# Minibinder mutations against a hemerythrin-like domain-containing protein

A methionine stood out at this site on the target, a hemerythrin-like domain-containing protein. Its flexible, greasy side chain projected from a helix and met the middle helix of an 80-residue minibinder.

Target: MSTDAIVLLREDHKQIRKLFREFDKAGPGAHTTKSRIVDRIIEALTVHTYIENEVVYPEVRRLVPDLEDDILESYEEHHVADVLVMELSTMKPEDERFTAKVTVLIENVDHHIDEEENEWFPEVRKHVGRKELQDIGARMLESREKAPTSPAAPAALKKALDALTA

Starting binder: SDEETRRKFREYLREAREYAKEEPEFAKMLFVLDARKIFAHLSRTVSPELLRELMREYLATYRLLEAMAAAERARRARRR

Folding the sequences together gives this model.
């Protein structure tokens, strides 16, 4: 409850990067393992980007106007990640392009995380007090309860598609 | 049969609308990605008349999904 917004974001980033390393360690033919790891990456990214889009980015835009352009770029980086995630959710792990697409996703997300942690987290800490970061953190935790866990098709939707196209 | 295809198609549309209640932007994106698969299949399996009927229903549903996405964006803007 006393954890501030930046600490919560760094914890999410650690989880995400741990999943990236697990994917990189999986052997080239380990399709079931890769698919399982990618499902967890999708879940972690979906929750994280929802919280950023709904809570963190609006507050940072308001509180630190100098970061406006960085935040607008971050929204677009989330959009790119969302597209890659949606495409991955419709692919079989045996697809020849599956690993390549995950690699591109990882590279884009790693770059995004680096920019947040190295560039604008320090700027946010300079301009936003600890108590306000804790208030934002509390709202992040509330938003996490409502966050979608996957942009991948819900099971019912996938089943309906499969029945229609059988 | 055409009735079975209509039923399956409408079930898919219903599930897409349900997903859009939670995630309108993702549902809209997925709806577009699925269209290629759906209409490639239908063009091989149903009459041109049924294909046109289902295409109209698809487009109406797409417009609904876009309206839902726009409403969610407006709600996000007001929460600031």
């Amino acid at each position: 409850m006393s954890t501030d917004a930046i600490v919560l974001l760094r914890e999410d980033h650690k989880q995400i990067r741990k999943l990236f390393r697990e994917f990189d360690k999986a052997g080239p033919g380990a399709h079931t393992t890769k698919s399982r790891i990618v499902d967890r990456i999708i879940e972690a990214l979906t929750v994280h980007t929802y919280i950023e889009n709904e809570v963190v980015y609006p507050e940072v835009r308001r509180l630190v106007p100098d970061l406006e352009d960085d935040i607008l770029e971050s929204y677009e980086e989330h959009h790119v990640a969302d597209v890659l995630v949606m495409e991955l959710s419709t692919m079989k792990p045996e697809d020849e392009r599956f690993t390549a697409k995950v690699t591109v996703l990882i590279e884009n997300v790693d770059h995004h995380i680096d920019e947040e942690e190295n560039e604008w987290f320090p700027e946010v800490r300079k301009h936003v007090g600890r108590k306000e970061l804790q208030d934002i953190g509390a709202r992040m935790l509330e938003s996490r309860e409502k966050a979608p866990t996957s942009p991948a098709a819900p099971a019912a939707l996938k089943k309906a598609l499969d029945a229609l196209t059988a | 049969s055409d009735e079975e295809t209509r039923r399956k198609f409408r079930e898919y549309l219903r599930e897409a609308r349900e997903y859009a209640k939670e995630e309108p932007e993702f549902a809209k994106m997925l709806f577009v990605l699925d269209a290629r698969k759906i209409f490639a299949h239908l063009s091989r399996t149903v009459s041109p008349e049924l294909l046109r009927e289902l295409m109209r229903e698809y487009l109406a549903t797409y417009r609904l999904l876009e309206a839902m996405a726009a409403a969610e964006r407006a709600r996000r803007a007001r929460r600031r």

All structures and binding effects here were inferred by computation, never observed in an experiment.

At the start, binder F26, L30 and L33 touched that methionine, target M86, while binder Y12 and I38 lay against target L161 and L164. Each mutant carried two binder mutations and was compared with the reference, meaning the best design up to that point.

## E15A and F39Y

For binding to the target, E15A with F39Y was predicted to be highly beneficial. In helix 1, alanine kept the contact with target L157, gave up A156 and removed a charge from a nonpolar patch. In helix 2, Y39 reached target T90, where phenylalanine had made no steady contact.

The pose also shifted: binder E25 gained packing on target Y50 and a hydrogen bond to N53, and binder E23 formed a salt bridge with target K146. Neither mutation could be credited alone. Both were carried forward in the new reference.

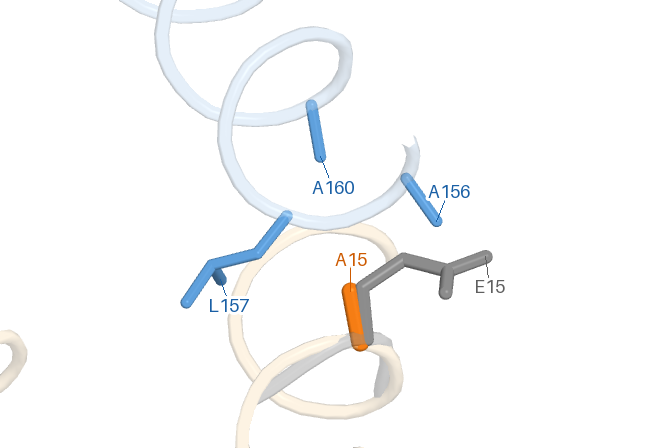
E15A near target A156, L157 and A160, with the old binder laid onto the new pose, the old side chain gray, the new one orange and target residues blue. Throughout, dashed lines are the polar contacts of just the one model drawn; the description keeps to bonds found in a majority of the models.

## E11D and L33V

It seemed from the prediction that the E11D/L33V mutant bound less strongly than the reference. Position 11 only grazed target A160 with either acid. In helix 2, L33 had rested on target T46, which the shorter valine hardly reached, so lost packing was the likelier cause.

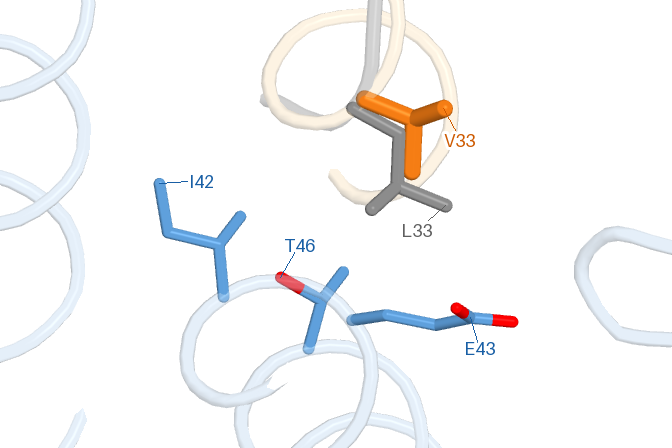
L33V beside target I42, E43 and T46.

## A35M and L59Y

A35M with L59Y sharply weakened predicted binding, and no reliable pose emerged. Binder A35 had sat against target M86, with L59 of helix 3 just brushing the same residue. Enlarging both may have overcrowded the space around the methionine.

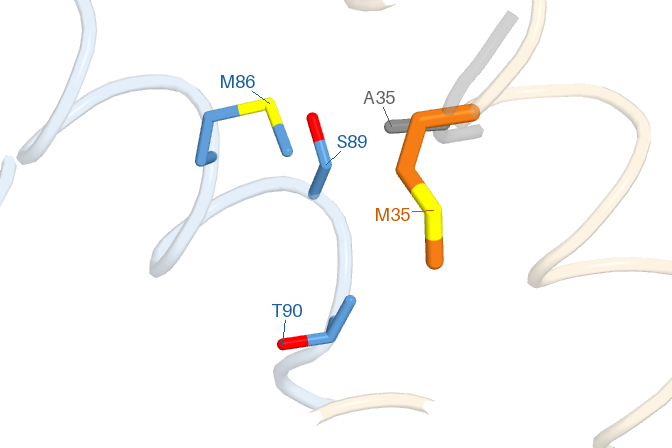
A35M laid onto the earlier design's pose, near target M86, S89 and T90.

## T5V and Y12W

Against the reference, T5V with Y12W likely lost by a wide margin on predicted binding, and the complex could not be modelled with confidence. Binder T5 had only skimmed target L164, whereas Y12 had nestled among target L157, A160 and L161. The bulkier indole may not have fitted there, although valine's part remained unknown.

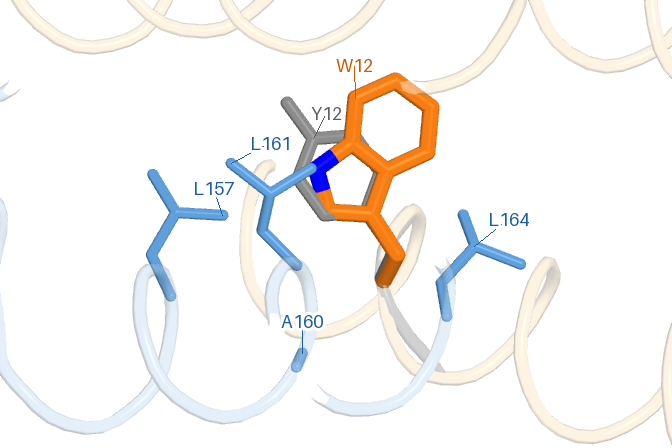
Y12W laid onto the earlier design's pose, among target L157, A160, L161 and L164.

## E23Q and Y39L

For this binder, E23Q with Y39L greatly hindered predicted binding. Neutralizing loop residue 23 relieved a like-charge approach to target E54, but traded the K146 salt bridge for a hydrogen bond to the backbone of target S150. Leucine at 39 no longer held target T90. The pose moved, and binder E25 let go of target Y50 and N53.

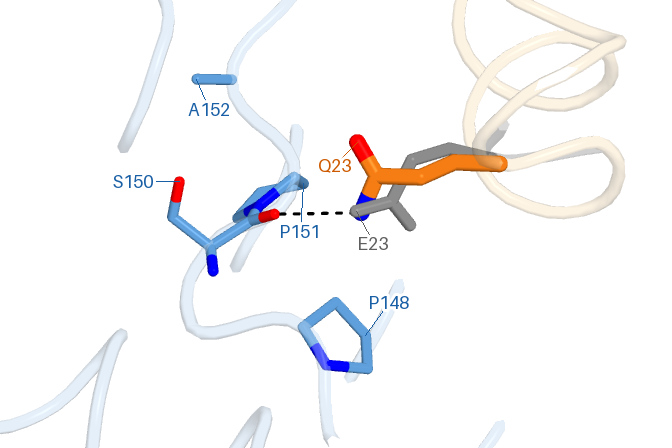
E23Q near target P148, S150 and P151, with the old binder laid onto the new pose.

## A15S and A16G

For binding to the target, A15S with A16G was predicted to be neutral. Serine touched target L157 as alanine had, and position 16 stayed at that leucine's fringe. This edge of helix 1 apparently tolerated a small polar group and even a helix-loosening glycine. The reference stayed unchanged.

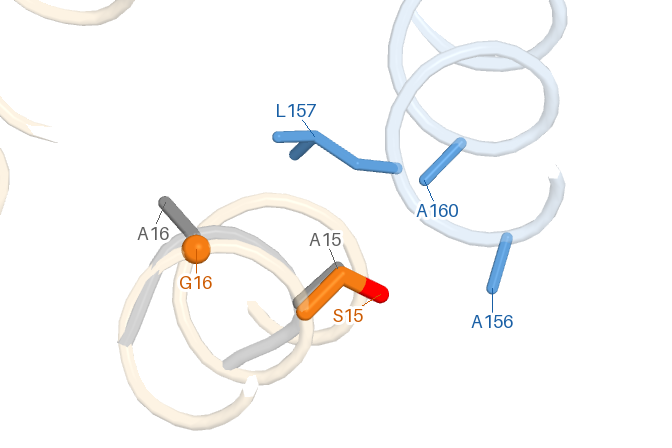
A15S and A16G beside target A156, L157 and A160.

## M55L and Y62H

The M55L/Y62H mutant seemed, as modelled, to bind far less strongly than the reference. In helix 3, M55 had leaned on target T90, while Y62 had packed against and hydrogen-bonded to target H79 and D82. Neither replacement kept a steady contact, plausibly for lack of reach. The binder shifted, again losing E25's hold on target Y50 and N53.

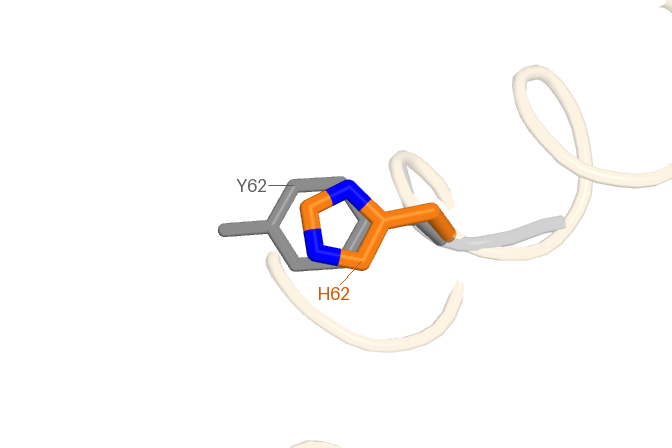
Y62H with the old binder laid onto the new pose and no target residue close enough to draw.

## E23Q and R73K

E23Q with R73K greatly weakened computed binding. Q23 touched target P148 in place of the K146 salt bridge. In helix 3, lysine dropped the contact with target Y75, perhaps because it lacked arginine's flat guanidinium group. The pose changed and binder E25 lost its partners. E23Q had now featured in two large losses, but never on its own.

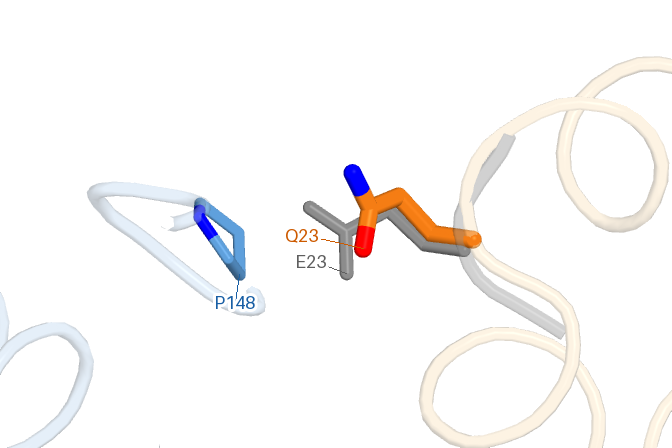
E23Q near target P148, with the old binder laid onto the new pose.

## K28Q and E66T

Against the reference, K28Q with E66T likely lost heavily on modelled binding. Binder K28 had been just within reach of target N53 and D82, and binder E66 had lain against target H79. Neither replacement held a steady contact, and the bond from binder E25 to target N53 disappeared. Removing a positive charge near target D82 may have contributed, as may threonine's short reach.

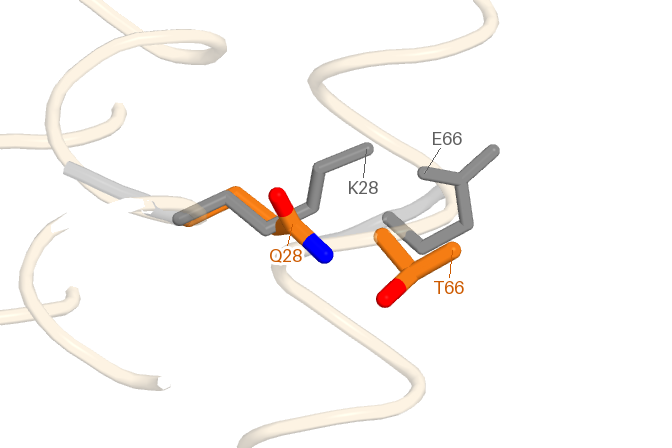
K28Q and E66T with the old binder laid onto the new pose and no target residue close enough to draw.

## L33F and R73E

For this binder, L33F with R73E hindered predicted binding, although both residues gained contacts. F33 spread beyond target T46 to E43, V47 and P148, while E73 kept target Y75 and added a salt bridge to R61. Elsewhere, however, binder Y62 lost target H79 and binder M29 lost target V47. The new contacts may have come at the expense of a better overall fit.

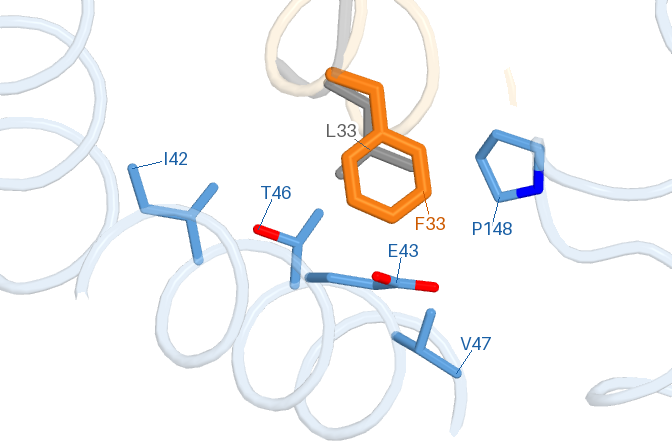
L33F among target I42, E43, T46, V47 and P148.

## A15V and A16I

For binding to the target, A15V with A16I came out neutral in the prediction. V15 added target A156 to its L157 contact, and I16 settled onto L157. Nonpolar side chains suited this patch chemically, yet the extra packing brought no clear gain, so the reference was kept.

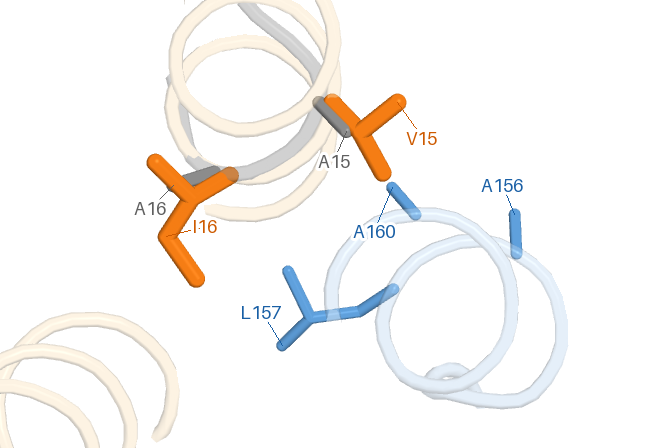
A15V and A16I beside target A156, L157 and A160.

## R36V and Y39L

The R36V/Y39L mutant appeared to bind much less strongly than the reference in the computation, which gave no trustworthy pose. Binder R36 had formed a salt bridge with target D39 and touched S89, while binder Y39 had rested on target T90. Valine could not supply that charge pairing, and leucine may again have fallen short of T90.

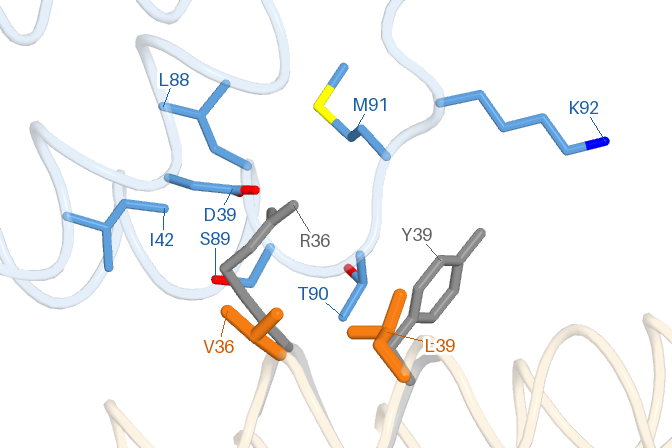
R36V and Y39L laid onto the earlier design's pose, near target D39, S89, T90 and M91.

## K28V and R73N

K28V with R73N severely weakened expected binding. V28 only grazed target D82, without lysine's complementary charge, and the short N73 kept just a glancing contact with target Y75. Binder Y62 also lost its packing and hydrogen bond with target H79, an indirect change that may help explain so large a drop.

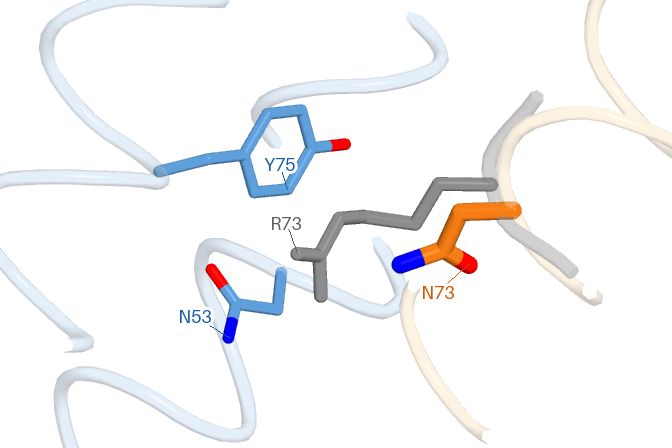
R73N near target N53 and Y75.

## Y19F and M29G

Against the reference, Y19F with M29G likely tied on predicted binding. F19 still covered target P154, suggesting that the hydroxyl was dispensable. Glycine, however, gave up M29's packing on target T46, V47, Y50 and A147, and binder E23 lost its salt bridge. Binder F26 picked up target P148, but the contacts did not really explain the tie. Neither mutation was kept.

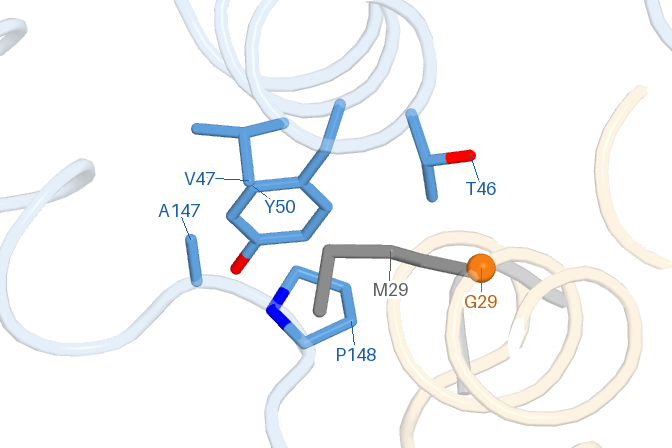
M29G beside target T46, V47, Y50, A147 and P148.

## A15I and F26L

For this binder, A15I with F26L helped predicted binding. I15 covered target A156 as well as L157, and L26 in helix 2 kept phenylalanine's partners, target Y50 and K146. Binder Y39 also reached target M91 and binder R76 reached target P58, while binder E23 lost its salt bridge.

Valine at 15 had made the same contacts in a mutant that only tied, so isoleucine's extra bulk or a better fit of L26 could have been responsible. Both mutations were carried forward.

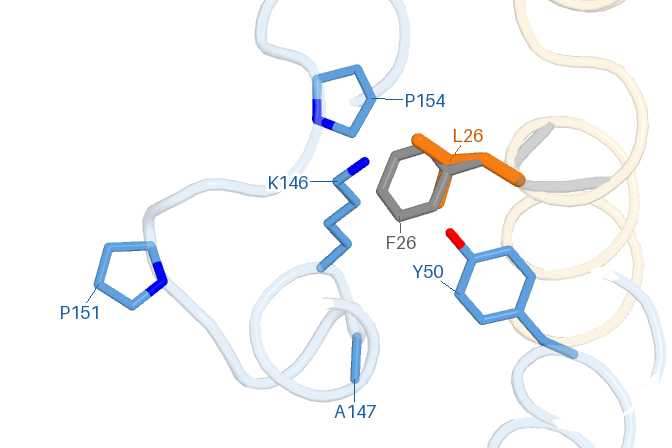
F26L near target Y50, K146, A147, P151 and P154.

## What this target wanted from a binder

The A15I/F26L mutant was the best overall. It differed from the start by E15I, F26L and F39Y, had a confidently modelled interface, and was predicted to bind far better.

Final binder: SDEETRRKFREYLRIAREYAKEEPELAKMLFVLDARKIYAHLSRTVSPELLRELMREYLATYRLLEAMAAAERARRARRR

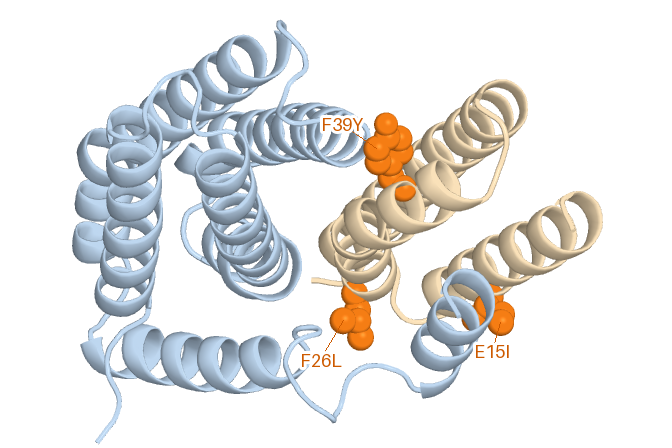
The whole final complex, with the target pale blue, the binder pale orange and side chains that differ from the start as orange spheres.

Since mutations came in pairs, each positional preference remained an inference. The predictions favored nonpolar cover for target A156, L157, L161 and L164, supplied by binder Y12, I15 and I38. They also favored leucines at binder positions 26 and 33, against target Y50 and T46 respectively, and the reach of binder Y39 and M55 toward target T90.

Among polar contacts, they favored binder Y62 bonding to target H79 and D82, and binder E25 bonding to target N53. Every mutant that lost either the H79 or the N53 hydrogen bond fared worse. Long charged side chains were also favored: binder K28 near target D82, R36 at D39, E66 at H79 and R73 at Y75. The salt bridge to target K146 appeared dispensable, and binder positions 16, 19 and 29 tolerated change.

The predictions argued against crowding target M86 from binder positions 35 and 59, enlarging Y12, introducing E23Q, or shortening the side chains at 33, 39 and 62. They gave no reason to add contacts if existing ones were displaced in the process.